The site on the twitching motility protein PilT from a Prolixibacteraceae bacterium poses a problem of mixed chemistry. Its largely helical surface sets greasy methionine and leucine among polar and charged groups, so a binder must cover the former without stranding the latter away from water or a partner.

Target sequence: MRRFIDANILFATLNKEYPLFTWSSRLLSLQGKHNIELFISPLCLAIAFYFSSKKSGEKRQEKKIEMLRQHIRITTIDQNITDQAIQNKLIHDFENGLEYYSAIQNKCNCIITENQKDFYFIEIEAIGCEAYIMQLQLR

Starting nanobody: QVQLQESGGGLVEAGGSLRLSCLGSGLFSDFNAVGWFRQAPGKEREFVASIEVDVGRTNYADSVKGRFTISRDNAKNTVYLQMSSLKPEDTAVYYCAGLTRSGNPVWGQGTQVTVSS

Folding the sequences together gives this model.
Amino acid sequence: MRRFIDANILFATLNKEYPLFTWSSRLLSLQGKHNIELFISPLCLAIAFYFSSKKSGEKRQEKKIEMLRQHIRITTIDQNITDQAIQNKLIHDFENGLEYYSAIQNKCNCIITENQKDFYFIEIEAIGCEAYIMQLQLR
Amino acid sequence: QVQLQESGGGLVEAGGSLRLSCLGSGLFSDFNAVGWFRQAPGKEREFVASIEVDVGRTNYADSVKGRFTISRDNAKNTVYLQMSSLKPEDTAVYYCAGLTRSGNPVWGQGTQVTVSS
Repeated sequence: MRRFIDANILFATLNKEYPLFTWSSRLLSLQGKHNIELFISPLCLAIAFYFSSKKSGEKRQEKKIEMLRQHIRITTIDQNITDQAIQNKLIHDFENGLEYYSAIQNKCNCIITENQKDFYFIEIEAIGCEAYIMQLQLR
Repeated sequence: QVQLQESGGGLVEAGGSLRLSCLGSGLFSDFNAVGWFRQAPGKEREFVASIEVDVGRTNYADSVKGRFTISRDNAKNTVYLQMSSLKPEDTAVYYCAGLTRSGNPVWGQGTQVTVSS
């Protein structure tokens, strides 16, 4: 099961921001378990680290990056993904288009995001982090 | 609008037993699964037990296996958590939770369980 996560999930994890951290920390611990593979784009990663470094010391964020690399795979964003995001005229937020097509290129079948409504244009599932963890734990 | 409401919390001595109830305001058929989480002071909310609505399959956290039993009564639209051999470490606010068939999480308000040594 290949799952794409957005920047807000990573940010909450890096900064222990509740209530989302309760679920995001559990999500990241599942990498490689239950056939779950977690992906994030380099754009989402950069956004999450930029805002995290503004709230915390840079050396602490560097150590978190090293640990995070054990729990997340990184997608690519290239010209083909950019062209697909541009060509989809339903997309109003170009950044979300880049994230979606990078997820599709990595054969993700789900985007885990707190902003499900912003992904109205996708053909795969969008689900919140809490709902995803509850789906795994209650079944 | 589906809602869940817990009852049955209270104070109990170590080694004792307590039964929690979770009443749904709608039909449990609106859920794929219903279960229990708990949150001790200063700790993260953790999974305790669950039951799949259609088939009745149960799951338990390792810390409660053999001591807690989850069950349901579809006629009463109620899920139970029978807690036995209680330990002080079981002290927490217990939340009933469910995942609707449309994928939405639903939480109860919580009920306090206190296990005295």

Numbering is sequential along each chain and follows no antibody scheme. All structures, gains, losses and neutral effects here are computational estimates rather than measurements.

At the start, binder Ala33, Phe37 and Ser50 gather around target Leu138, while binder Phe37, Pro105 and Trp107 meet target Met134. Each variant is made from and compared with the template, the best design so far.

## Variant 1: A33G+P105K

Binder Ala33 in CDR1 rests against target Leu138, and Pro105 in CDR3 against target Glu130, Ala131 and Met134. With glycine and lysine in their places, the variant underperforms in silico and cannot be placed reliably. Lost nonpolar contact at either position could be responsible.

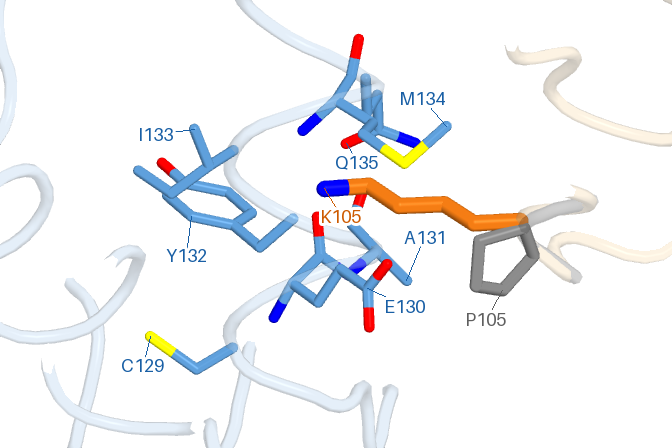
P105K overlaid on the template's pose near target Glu130, Ala131 and Met134, with the old side chain gray, the new one orange and target residues blue. Dashes in these pictures mark polar contacts in a single prediction; only those that persist from model to model count as bonds in the text.

## Variant 2: S50D

Aspartate replaces CDR2 Ser50, which touches target Leu138 and hydrogen-bonds to its backbone. The result is a poorer predicted binder, with an uncertain pose. A charged group is probably costly to bury beside the leucine.

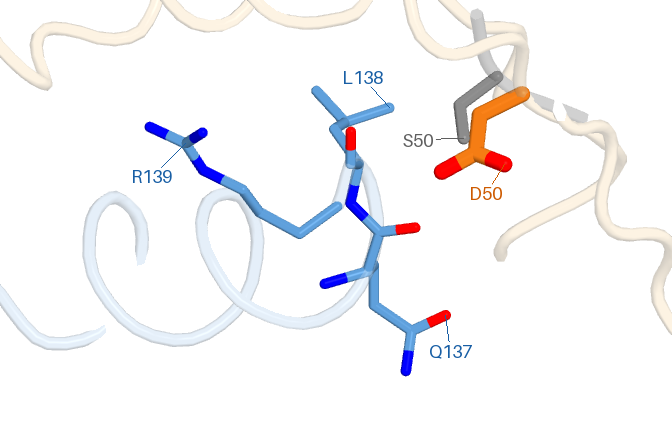
S50D beside target Gln137, Leu138 and Arg139.

## Variant 3: L99V

CDR3 Leu99, which lies against target Gln135, is shortened to valine. This variant is superior by the score and becomes the template.

Val99 contacts target Ala131 and Met134 as well as Gln135, suggesting that a compact, branched side chain nestles better against the helix. Elsewhere, binder Phe47 gains contact with target Leu138, while binder Glu44 and Arg45 lose hydrogen bonds to target Tyr18 and Arg26, respectively, and binder Glu52 leaves target Arg139.

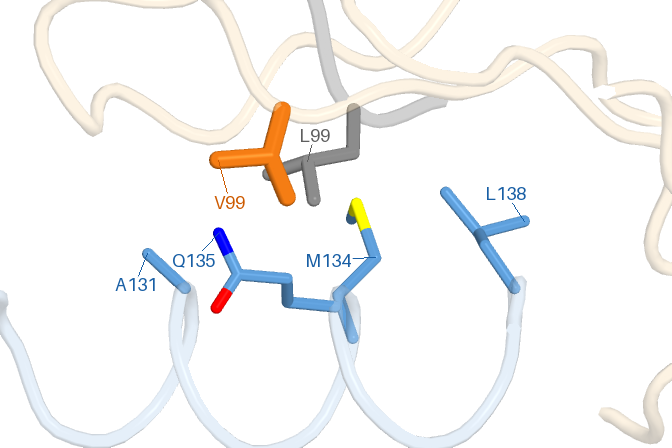
L99V with target Ala131, Met134, Gln135 and Leu138.

## Variant 4: S50M

Binder Ser50, hydrogen-bonded to the backbone of target Leu138, becomes methionine. The variant is far inferior by the score, and no dependable pose emerges. Methionine lacks the hydroxyl and is much longer, so, taken with aspartate, it suggests a need for something small, polar and neutral.

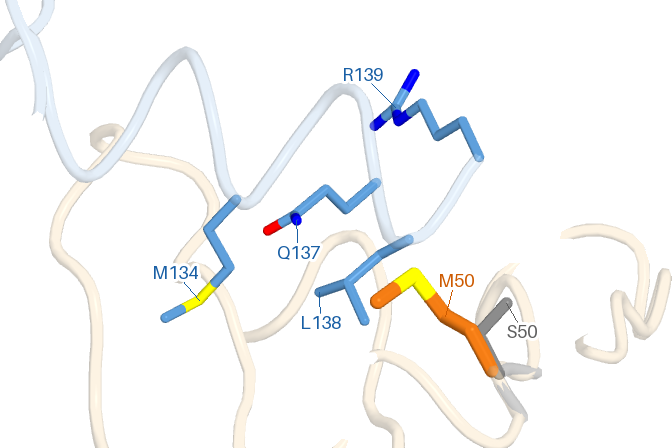
S50M overlaid on the template's pose near target Met134, Gln137, Leu138 and Arg139.

## Variant 5: N59L+V99A

Leucine replaces CDR2 Asn59, which hydrogen-bonds to the backbone of target Arg139, and alanine replaces binder Val99 against target Ala131, Met134 and Gln135. The pair underperforms badly in silico. Its placement is unresolved, but a lost hydrogen bond, thinner packing or both could account for the drop.

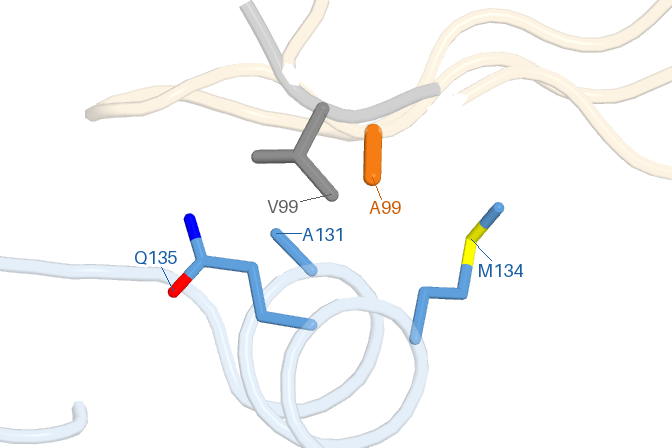
V99A facing target Ala131, Met134 and Gln135.

## Variant 6: N59R+G103N

Binder Asn59, bonded to the backbone of target Arg139, becomes arginine, and CDR3 Gly103, which only grazes target Ile127 and Ala131, becomes asparagine. Together they make a better predicted binder, and both carry forward.

Arg59 lies along target Arg139 and hydrogen-bonds to the backbone of target Gln137. Asn103 reaches a target strand, touching Glu125 and Ile127 and hydrogen-bonding to Glu125 and the Ala126 backbone. Both sets of contacts plausibly help, and this variant cannot separate them.

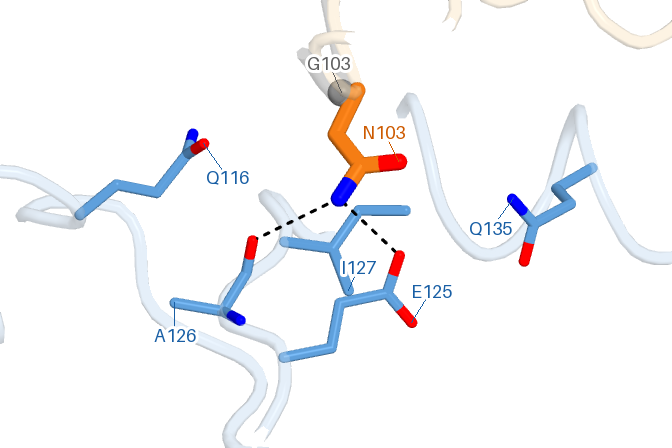
G103N beside target Glu125, Ala126 and Ile127.

## Variant 7: N103L+P105Q

Leucine replaces binder Asn103 at target Glu125, Ala126 and Ile127, while glutamine replaces binder Pro105 at target Glu130, Ala131 and Met134. By the score, the result is far inferior, and its pose is unreliable. Leucine cannot reproduce the amide's hydrogen bonds and glutamine lacks proline's rigidity; either might matter.

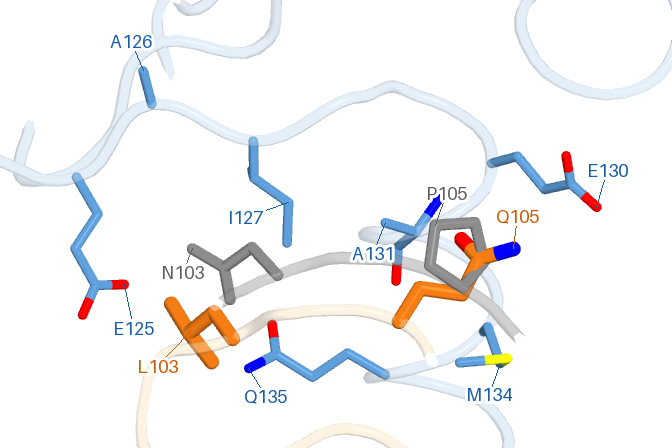
N103L+P105Q with target Glu125, Ile127, Glu130, Ala131 and Met134.

## Variant 8: N32K

CDR1 Asn32, in marginal contact with target Gln135 and Arg139, becomes lysine. The variant outperforms the template in silico and takes its place.

Lys32 forms a salt bridge with target Glu125 and a hydrogen bond with target Gln135. Its reach and positive charge appear to outweigh the loss of contact between binder Val99 and target Ala131.

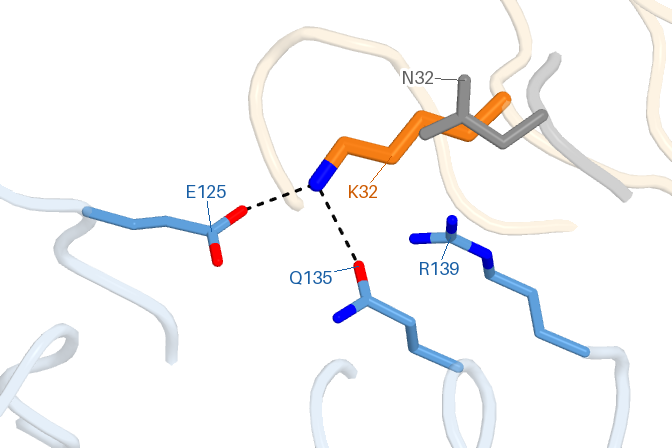
N32K with target Glu125, Gln135 and Arg139.

## Variant 9: P105L

Leucine takes the place of binder Pro105 against target Glu130, Ala131 and Met134. This gives a much poorer predicted binder with no trustworthy placement. Since the substitution stands alone, it suggests that hydrophobicity is insufficient here and that proline's compact ring or backbone restraint matters.

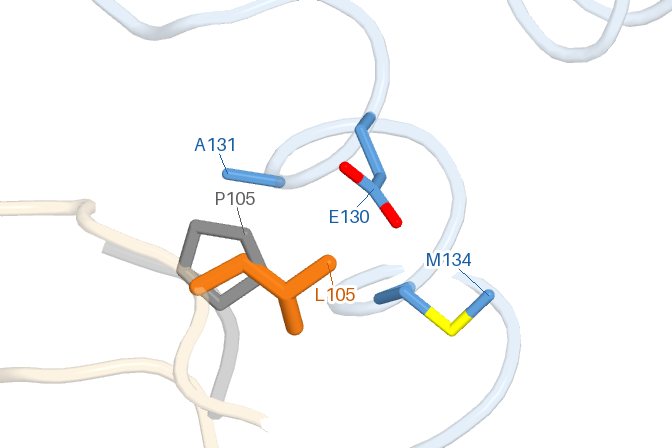
P105L against target Glu130, Ala131 and Met134.

## Variant 10: G98W+N103H

CDR3 Gly98, which just brushes target Met134 and Leu138, becomes tryptophan. Binder Asn103, bonded to target Glu125 and Ala126, becomes histidine. The variant underperforms heavily in silico, leaving its contacts undetermined. The indole may find no room, or histidine may fit the strand less well than the amide.

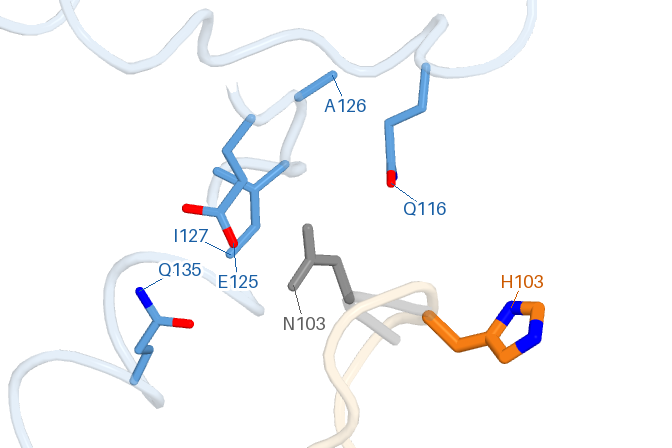
N103H overlaid on the template's pose near target Glu125, Ala126 and Ile127.

## Variant 11: V34I

Isoleucine replaces CDR1 Val34, which scarcely reaches target Leu138. The two designs are about level by the score, and the template keeps valine. Ile34 makes the same faint contact, so the extra carbon probably adds little to the interface.

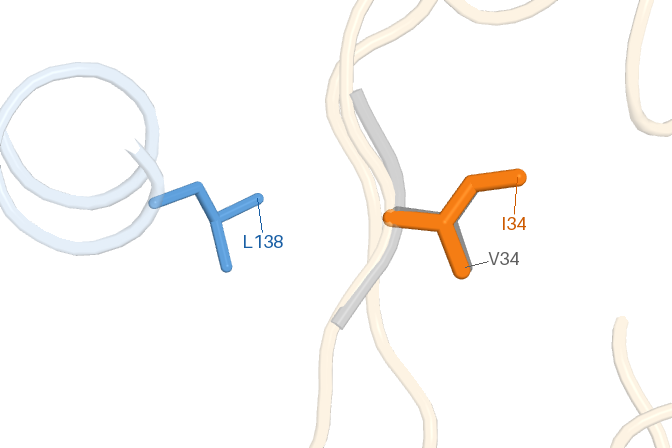
V34I near target Leu138.

## Variant 12: G35D+G98Y

Aspartate replaces CDR1 Gly35, at the fringe of target Leu138, and tyrosine replaces binder Gly98, which skims target Met134 and Leu138. A far poorer predicted binder results, without a settled pose. Added charge or bulk may disturb this nonpolar patch or the nanobody's own fold, though neither substitution can be singled out.

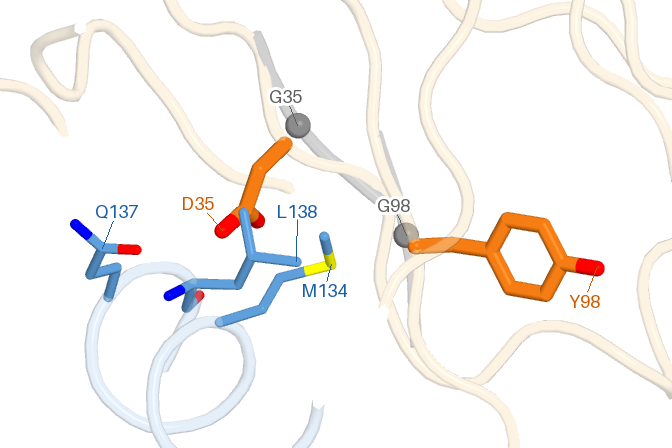
G35D+G98Y overlaid on the template's pose near target Met134, Gln137 and Leu138.

## Variant 13: V99K

Binder Val99, now resting on target Met134 and Gln135, becomes lysine. In silico, the variant underperforms by a wide margin and cannot be positioned with confidence. A long, charged chain probably suits this spot poorly, consistent with valine's advantage over the longer leucine.

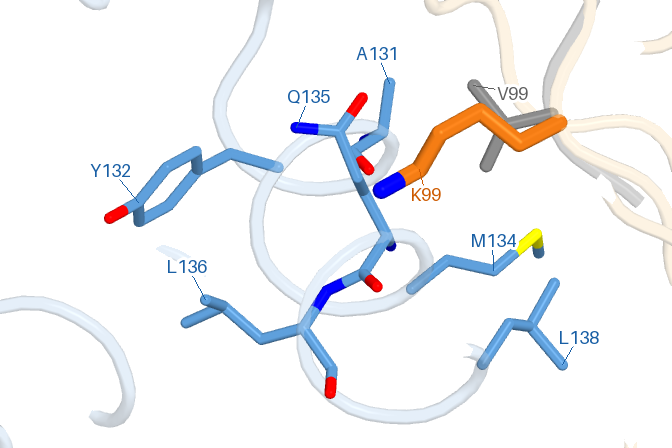
V99K overlaid on the template's pose near target Ala131, Met134 and Gln135.

## Variant 14: N103K

Lysine replaces binder Asn103, which touches target Ile127 and hydrogen-bonds to target Glu125 and the Ala126 backbone. The variant is inferior by the score.

Lys103 keeps the Ile127 contact, forms a salt bridge with Glu125 and hydrogen-bonds to target Gln135, but the backbone bond disappears. Binder Lys32 loses its links to Glu125 and Gln135, and binder Ala33 leaves target Leu138, although binder Val99 regains target Ala131. The lysines seem to compete for the same partners, so the new salt bridge merely replaces an existing one.

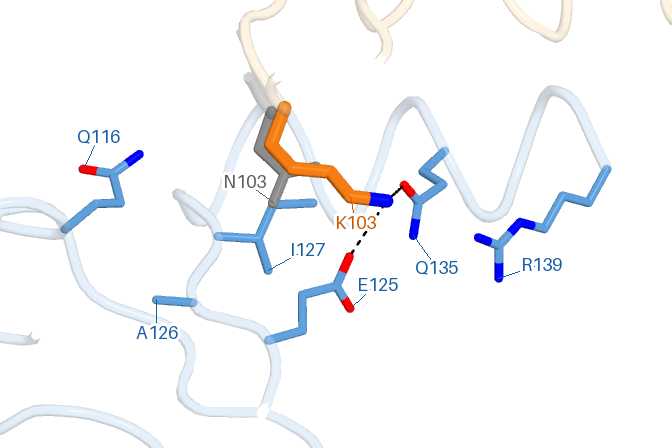
N103K with target Glu125, Ala126, Ile127 and Gln135.

## Variant 15: G35Y

Binder Gly35, only lightly in touch with target Leu138, becomes tyrosine. This is a much poorer predicted binder, and its orientation is uncertain. The glycine's sparse contacts do not explain the drop, but there may simply be no space for a ring.

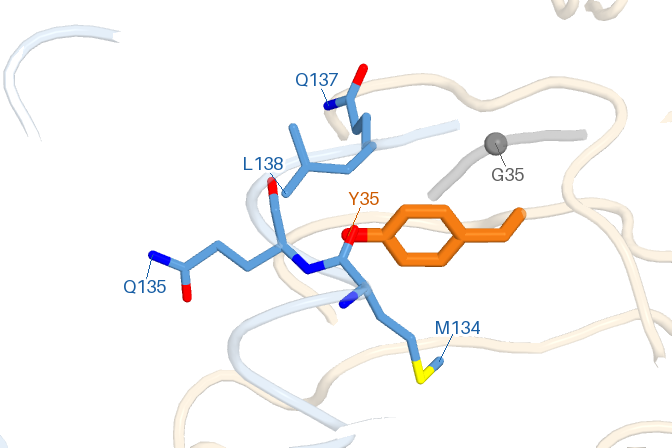
G35Y near target Met134, Gln135, Gln137 and Leu138.

## What the predictions favor

The best design carries N32K+N59R+L99V+G103N. It is far superior to the start by the score, and its interface is predicted with moderate confidence.

Final nanobody: QVQLQESGGGLVEAGGSLRLSCLGSGLFSDFKAVGWFRQAPGKEREFVASIEVDVGRTRYADSVKGRFTISRDNAKNTVYLQMSSLKPEDTAVYYCAGVTRSNNPVWGQGTQVTVSS

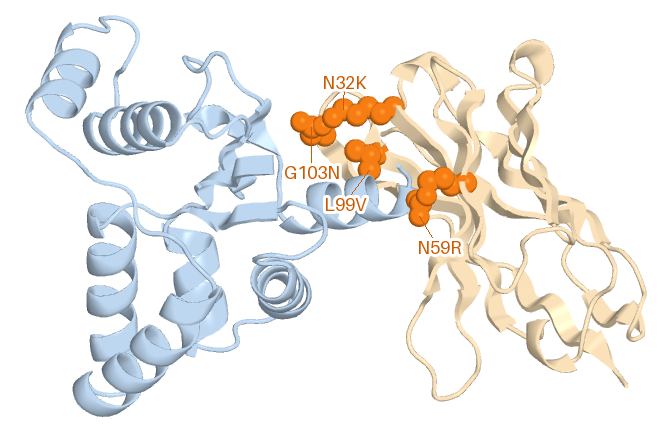
The whole final complex, with the target pale blue, the binder pale orange and side chains that differ from the start as orange spheres.

The predictions favor a close nonpolar fit around target Met134 and Leu138. Binder Ala97, Val99, Pro105 and Trp107 cover the methionine, while Ala33, Phe37, Phe47 and Ser50 surround the leucine. Among the side chains tried, compact valine is preferred at 99, proline at 105, and serine, with its hydrogen bond to the target backbone, at 50.

Around that core, they favor polar groups with distinct jobs. Binder Lys32 supplies a positive charge for target Glu125, the neutral amide of Asn103 bonds to the target strand, and Arg59 reaches the backbone of target Gln137, though its separate benefit is untested.

The modelled results argue against charge or extra length at binder positions 50 and 99, replacing Pro105, and a second lysine competing for target Glu125. They also favor leaving binder Gly35 small, and probably Gly98, where the evidence comes only from paired substitutions.